Biochemist: The target is a DUF2470 domain-containing protein: MSVPTEANAGRTDVSSRRPRTAERARTLAAHAGSATLDLPGDREEHVIPAARAVEADGSLLLLVPGETAAVVLTSRDDTAAVLHLVDVAPVAVPHRVRAHCWIAGWLSIPTGPDAEHAAALLAEAAPDPTASERSGTVVRLEVGEVLVDDLWGTGHVEPDDYADAAPDPLAGHEAELLQHLAAAHGNDLYRLAIVAGAPACADRVAPVSLDRHGIRLRTGGPDRTCDVRFEFEHPVADPTELGGALRRLLHGVHGES

The starting design is a 63-residue minibinder: MYFEGVENFTEEEIKELVKERFPHFSDEEIKALVEKVMNLPKDERRYYLYSRHFLARRKNRRQ

Folding the sequences together gives this model.
């Protein structure tokens, strides 16, 4: 039995509660844990940038070895490149890889004020200030094409849509939030999954992803998993709103009858 | 889409797909790419091919 007034009002905006592919791409650009850069050449170089930062328009700044920068400097045309991003769930779940993203475009070396700005952004983004030395050269990746392959499926993102989008506002806190939910709220997560139709034989429930529109739970083992997604009544603007949004989901499960 | 399902393809099927998706590659470049792919674990082949494909597309658009 449904509660027509409250449930129907919230359900009329269900399509707007799904993160757009451009937003997911910007989230991965800023926060994916693994990045490799491929360039043209006989050596098939797999370059792992020592540091990564994202400009306001989504262009990427990458700290790369000097031999990589030399390829950019010696090219008579813009140097083609592809950045391959891989993102994994920050909690123990079967099949932890959540997303792949390819950002293809062209490399250039920023100069003058642009180089100073790039260095400042890379310094701010560096998560490990104790690294004894960061050597390398900054290159800038201009975005020409983006492909996302994640828990929502595979989707292209037009360069203008990518540039106009922003990362999910919860993304910088997602790992901490999911780890806390897994450690402290397992019974509540289990109850949510069962109400959504997870199999009665499911022995484990873990939160696999979180965005401003909702949370995704995973049940089952390595041989068979089942994901369910719960959407918040309203998008969550920042982490301080998340507690209330989660409590409303949990009260909806317990209080509606 | 692009390279969906390649982990289940035979070497011959991968060669035909690579010819289709890399139209500017010479026969030698095709052969080298297929050889590289067959030396990868099956579950890595799709992702390697995506990266090579997008790189080739960017290079050709600027030439």
């Amino acid at each position: 039995m449904s509660v027509p007034t409250e449930a129907n009002a919230g359900r009329t905006d269900v399509s707007s509660r799904r993160p757009r592919t451009a937003e997911r791409a910007r989230t991965l650009a800023a926060h994916a844990g693994s990045a490799t850069l491929d360039l043209p050449g006989d050596r098939e170089e797999h370059v792992i940038p020592a540091a990564r930062a994202v400009e306001a328009d989504g262009s990427l700044l990458l700290l790369v070895p000097g031999e990589t920068a030399a390829v950019v400097l010696t090219s008579r045309d813009d140097t083609a490149a592809v950045l391959h991003l891989v993102d994994v769930a920050p909690v123990a779940v079967p099949h932890r890889v959540r997303a792949h993203c390819w950002i293809a475009g062209w490399l250039s070396i920023p100069t003058g004020p642009d180089a100073e700005h790039a260095a400042a952004l890379l310094a701010e983004a560096a998560p490990d200030p104790t690294a004894s030395e960061r050597s390398g050269t900054v290159v800038r990746l201009e975005v020409g094409e983006v492909l996302v392959d994640d828990l929502w499926g595979t989707g292209h993102v037009e360069p203008d849509d990518y540039a106009d989008a922003a990362p999910d506002p919860l993304a910088g806190h997602e790992a901490e939030l999911l780890q806390h939910l897994a450690a402290a709220h397992g019974n509540d997560l289990y109850r949510l999954a069962i109400v959504a139709g997870a199999p009665a034989c499911a022995d484990r429930v873990a939160p696999v992803s979180l965005d401003r529109h909702g949370i995704r739970l995973r049940t089952g083992g390595p041989d068979r998993t089942c994901d369910v997604r719960f959407e918040f009544e309203h998008p969550v603007a920042d982490p301080t709103e998340l507690g209330g949004a989660l409590r409303r989901l949990l009260h909806g499960v317990h209080g509606e009858s | 889409m692009y390279f969906e399902g390649v982990e289940n393809f035979t070497e011959e099927e991968i060669k035909e797909l690579v010819k289709e998706r890399f139209p500017h590659f010479s026969d030698e470049e095709i052969k080298a790419l297929v050889e590289k792919v067959m030396n990868l674990p099956k579950d890595e082949r799709r992702y390697y091919l995506y990266s090579r494909h997008f790189l080739a597309r960017r290079k050709n658009r600027r030439q």

Where do they meet?

Structural biologist: Mostly along the binder's third helix, which lies across the target's strands and neighboring loops. Binder Y47, Y50 and F54 surround target W102, L55 rests by target P40 and V82, and several arginines pair with target acids. All structures and binding effects here are computed, not measured.

Biochemist: Taking the start as the baseline, what does E29Q do? E29, in the second helix, has no lasting target contact.

Structural biologist: The design ranks about the same and is not kept. Q29 is equally uninvolved, and although contacts shift near the binder's C-terminus, this charge seems unimportant.

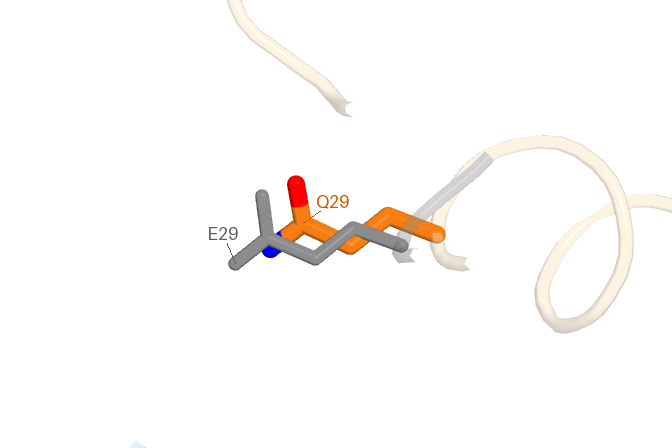
E29Q, with no target residue near enough to draw; close-ups show old side chains in gray, new ones in orange and target residues in blue. In every panel, a dashed line is a polar contact in that particular model; some don't hold up in repeat predictions, and the text doesn't count them.

Biochemist: What about E4S+S51Q+L55I? Loop residue E4 grazes target T154, S51 hydrogen-bonds to target W102, and L55 lies against target D38, L39, P40, A80, A81 and V82.

Structural biologist: It ranks far worse, with no reliable binding arrangement to inspect. A longer side chain at 51 or a β-branched one at 55 might fit poorly, but the effects cannot be separated.

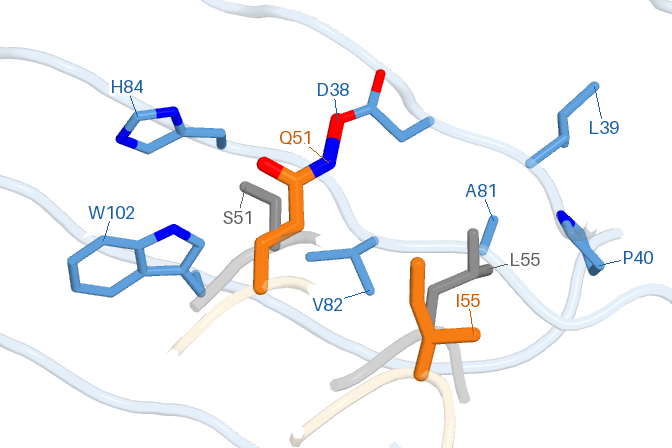
L55I and S51Q near target D38, P40, V82 and W102.

Biochemist: And Y50A+S51Q+R62Y? Y50 covers target W102 and L147, S51 bonds to W102, and R62 in the tail touches target W106 and pairs with D78 and E142.

Structural biologist: This is predicted to impair binding greatly, and the binder's placement is again uncertain. Both designs share S51Q, making it a suspect, though losing an aromatic ring or the tail's salt bridges could also be responsible.

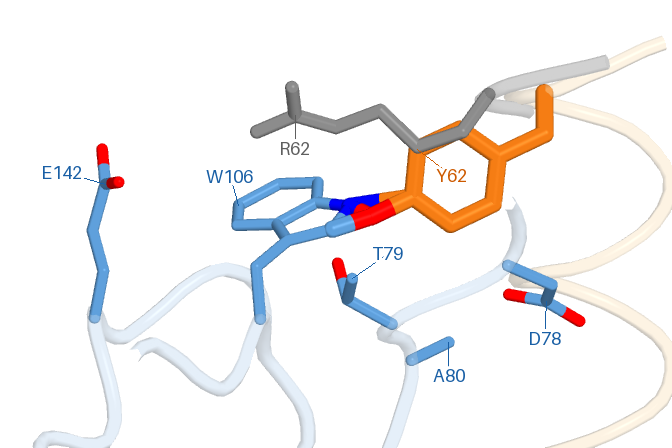
R62Y near target D78, W106 and E142.

Biochemist: R52, on the third helix, forms a salt bridge with target D38. What follows from R52Q?

Structural biologist: The predicted effect is negligible, so the baseline stands. Q52 has no persistent partner, suggesting that the bridge adds little.

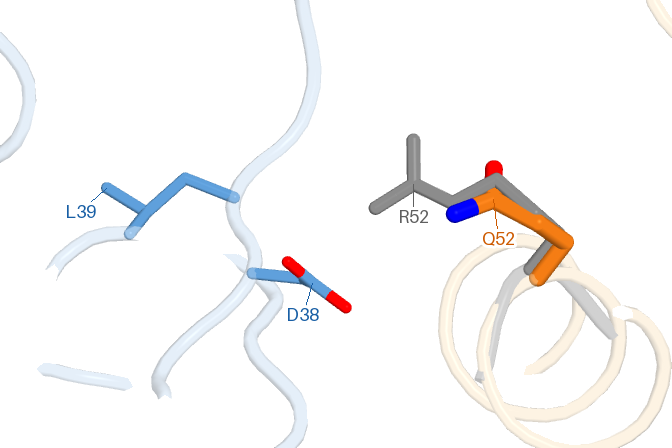
R52Q beside target D38 and L39.

Biochemist: How does K36H fare? K36, in the second helix, just brushes target E44.

Structural biologist: It ranks worse and is dropped. H36 makes no stable contact, binder S51 switches its hydrogen bond from target W102 to D38, and binder R52 loses its salt bridge. The contacts leave the cause unclear.

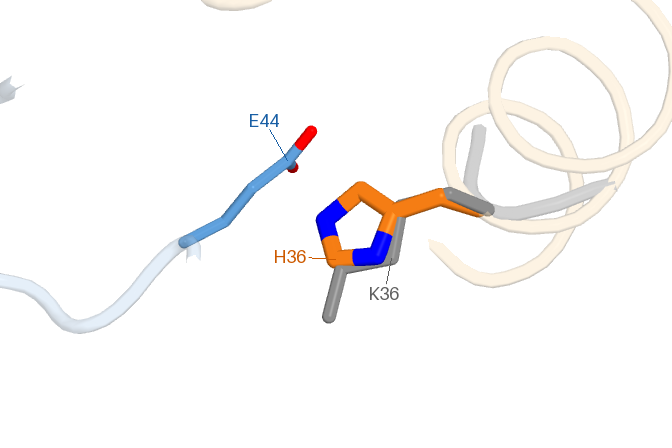
K36H near target E44.

Biochemist: Suppose it comes as K36H+H53Y+K59E. Besides K36 brushing E44, third-helix H53 has no regular partner, and K59 skims target P40 and A80.

Structural biologist: That combination is predicted to improve binding, and all three substitutions enter the baseline. E59 settles against target P40, while H36 and Y53 stay clear. Since K36H alone ranks worse, the gain probably involves the other two, but neither is isolated.

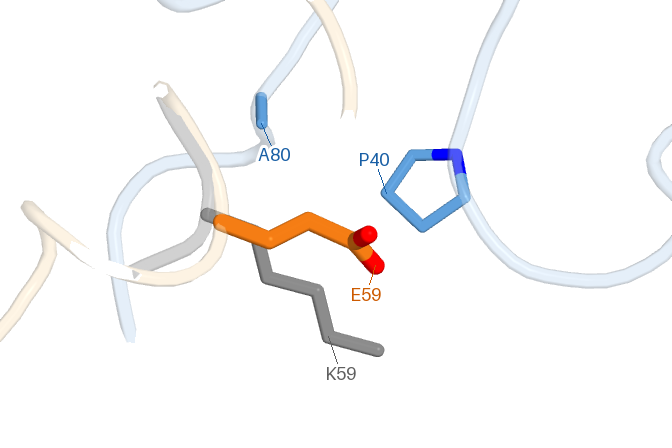
K59E beside target P40 and A80.

Biochemist: In this baseline R52 has no consistent target contact. What does R52Q do here?

Structural biologist: The ranking hardly moves, and R52 stays. Q52 hydrogen-bonds to target R43, apparently for little return, as is common for exposed polar pairs competing with water.

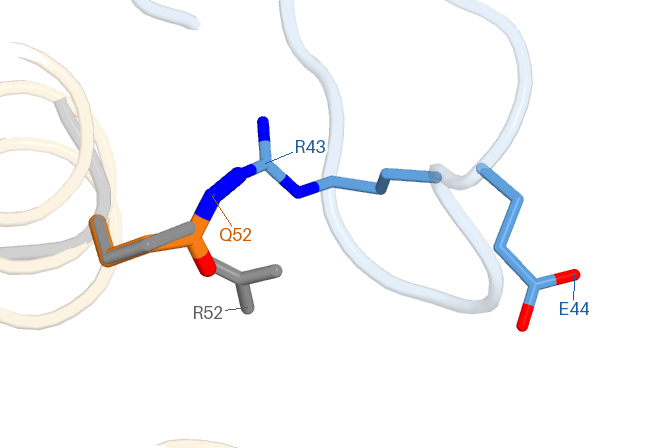
R52Q near target R43 and E44.

Biochemist: What about R58M? Late in the third helix, R58 lies against target A80, A104, G105 and W106 and forms a salt bridge with E145.

Structural biologist: The predicted effect is positive, and M58 is carried forward. It retains that packing, extends it to target G144 and E145, and makes a backbone hydrogen bond with W106. Binder R61 now pairs with E145 and bonds to the backbone of G144. Methionine probably suits this largely nonpolar patch, while neighboring arginines satisfy the acid.

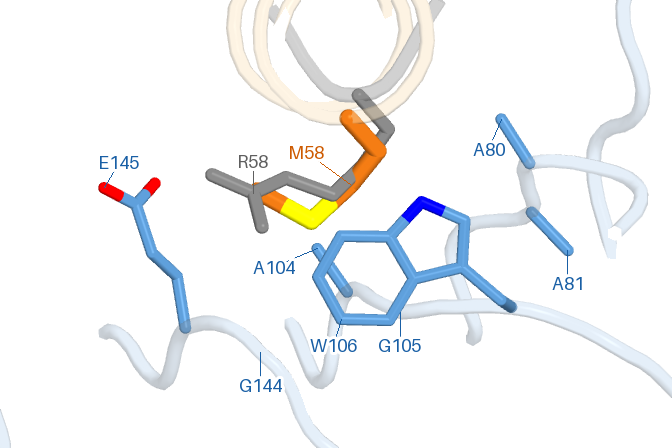
R58M among target A80, A104, W106 and E145.

Biochemist: In the N-terminal loop, Y2 leans on target H156. What happens with Y2E?

Structural biologist: It is predicted to boost binding and joins the baseline. E2 hydrogen-bonds to H156, and binder F54 gains contact with target A104. A carboxylate is a good partner for histidine, though the adjustment at F54 may also contribute.

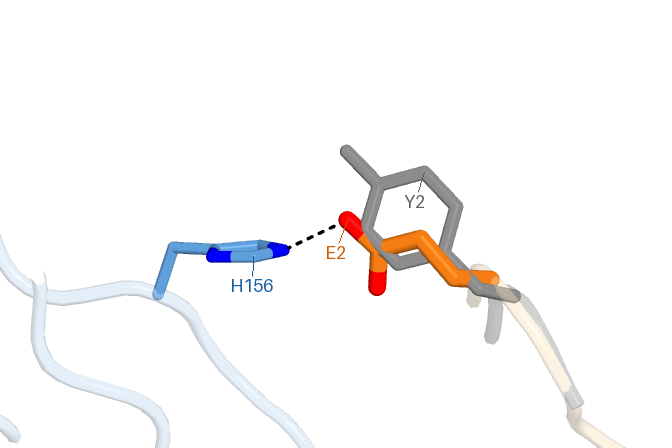
Y2E beside target H156.

Biochemist: R46, early in the third helix, forms a salt bridge with target D149. How does R46Q compare?

Structural biologist: It comes out about level and is not adopted. Q46 only grazes D149, so this bridge looks dispensable.

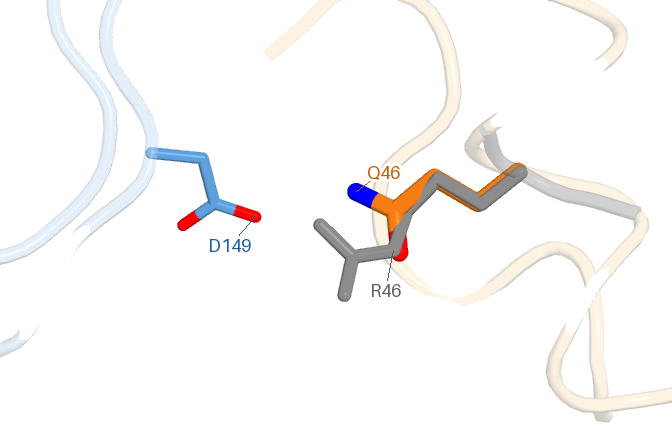
R46Q beside target D149.

Biochemist: And R46K, at that same bridge?

Structural biologist: Predicted binding is essentially unchanged, and R46 remains. Lysine preserves the pairing with D149, but with glutamine also tolerated, charge seems to matter little here.

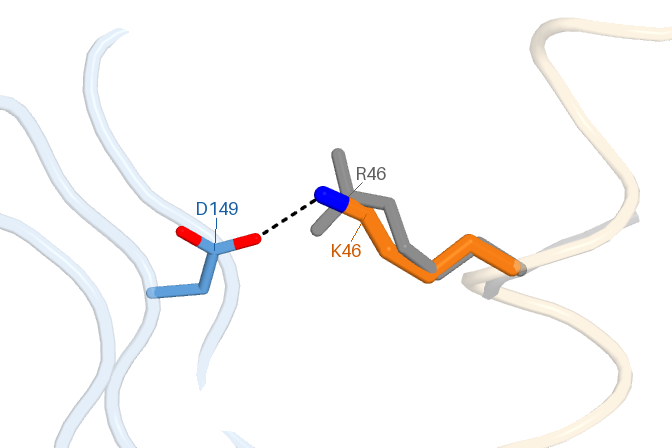
R46K beside target D149.

Biochemist: Consider E2T+L55V+Q63R. E2 bonds to target H156, L55 nestles among target L39, P40, A80, A81 and V82, and terminal Q63 touches target W106.

Structural biologist: The predicted effect is negative, so none is kept. T2 loses the hydrogen bond, and V55 touches target D38, P40 and V82 but no longer L39, A80 or A81. R63 gains a salt bridge with target E142. Either loss could outweigh that gain; valine may simply be too short.

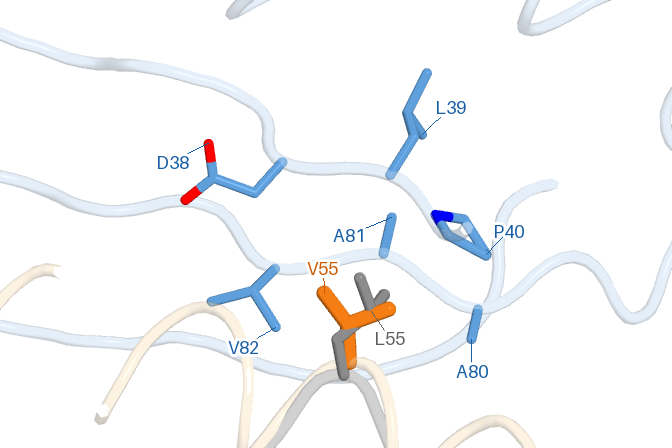
L55V among target D38, L39, P40, A80, A81 and V82.

Biochemist: Y48 is on the third helix but has no sustained target contact. What about Y48L?

Structural biologist: It ranks alongside the baseline, which stays. L48 finds no partner either, so the ring seems unnecessary for the interface.

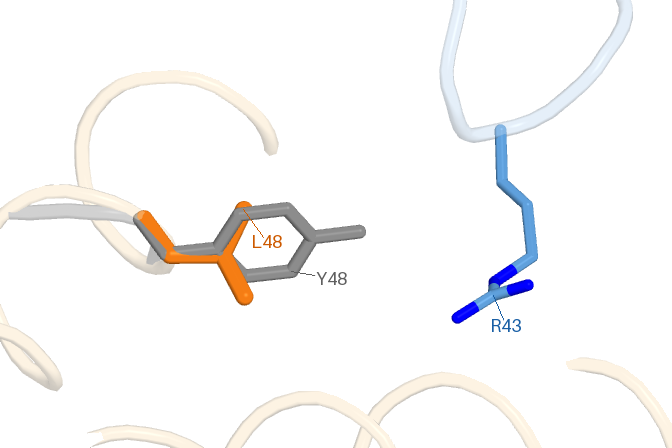
Y48L near target R43.

Biochemist: What comes of E2Y+R57V+R61I? E2 bonds to target H156, R57 and R61 both pair with target E145, and R61 also contacts W106 and the G144 backbone.

Structural biologist: They are predicted to diminish binding and are discarded. Y2 touches and hydrogen-bonds to H156, V57 loses contact, I61 keeps only W106, and binder F54 slips off target W102. Stripping E145 of its salt bridges is a plausible cost, but the design also undoes the favorable Y2E. Since tyrosine can bond to H156 too, that bond alone may not explain glutamate's advantage.

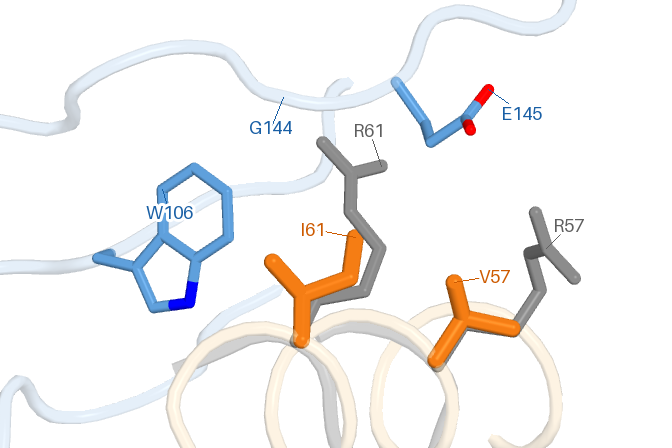
R61I and R57V near target W106, G144 and E145.

Biochemist: And L55M+R57I+Q63N? L55 occupies the patch around target P40 and V82, R57 pairs with target E145, and Q63 rests on target W106.

Structural biologist: The predicted effect is neutral, leaving the baseline in place. M55 keeps leucine's contacts and adds target D38, I57 scarcely reaches E145, and N63 disengages. Binder Y48 and R52 pick up target E44, while E59 loses its packing. The R57 bridge may be expendable while R61 remains, although the gains could mask a cost.

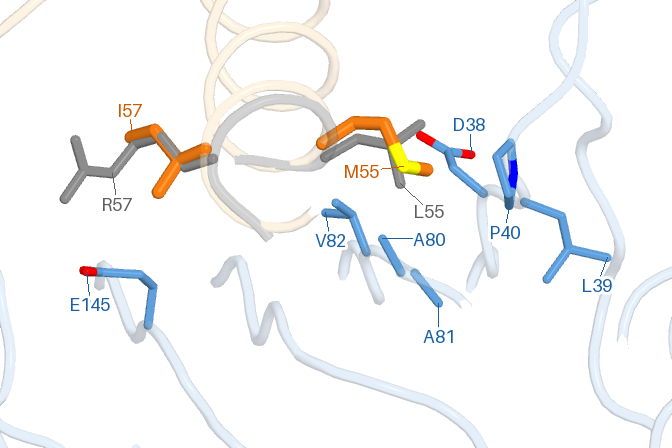
L55M and R57I near target P40, A80, V82 and E145.

Biochemist: What does S51G do, given the hydrogen bond from S51 to target W102?

Structural biologist: It makes little difference to the ranking, and serine is retained. G51 has only glancing contact with target V82 and W102. The bond therefore looks optional; if S51Q contributes to the earlier large drops, bulk is the likelier reason.

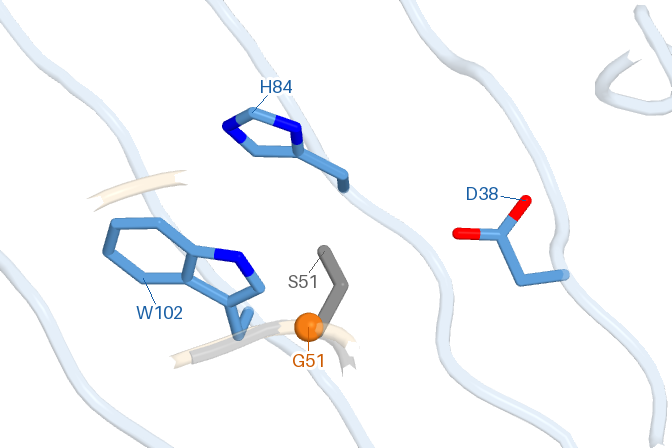
S51G near target D38, H84 and W102.

Biochemist: How about Y48F+R52E+R57K? Neither Y48 nor R52 holds a target contact, while R57 pairs with target E145.

Structural biologist: The design ranks about even and is not taken up. F48 leans on target R43, E52 forms a salt bridge with it, and K57 maintains the bridge to E145. Engaging R43 again brings no evident benefit, perhaps because it lies at the site's edge.

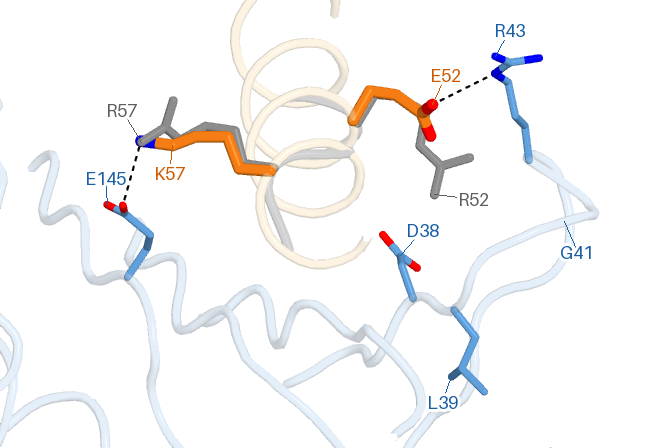
R57K and R52E near target D38, R43 and E145.

Biochemist: Which design is best overall?

Structural biologist: The one carrying Y2E+K36H+H53Y+R58M+K59E, which ranks far better than the start and has a confidently predicted interface: MEFEGVENFTEEEIKELVKERFPHFSDEEIKALVEHVMNLPKDERRYYLYSRYFLARMENRRQ

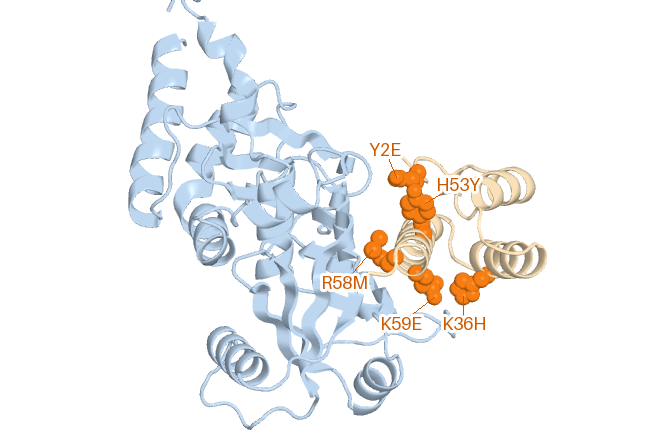
The final complex, with the target in pale blue, the binder in pale orange and side chains that differ from the start as orange spheres.

Biochemist: So what does this target want from a binder?

Structural biologist: The predictions favor a helix with a largely nonpolar face. Binder Y47, Y50 and F54 supply aromatic rings around target W102, though none is tested alone. Position 55 appears to suit leucine or methionine, long enough to reach from target L39 to A81, and position 51 a small residue. The clearest preferences are methionine over arginine at 58, against target A104 and W106, and glutamate over tyrosine at 2, beside target H156. The best design also has E59 on target P40, with R57 and R61 pairing with target E145.

Positions 29, 46, 48 and 52 tolerate change, and new contacts with target R43 offer little. The predictions argue against K36H on its own and, less firmly because the evidence comes from combined substitutions, against bulk at 51, β-branching at 55 and removing the positive charges at 57 and 61 together.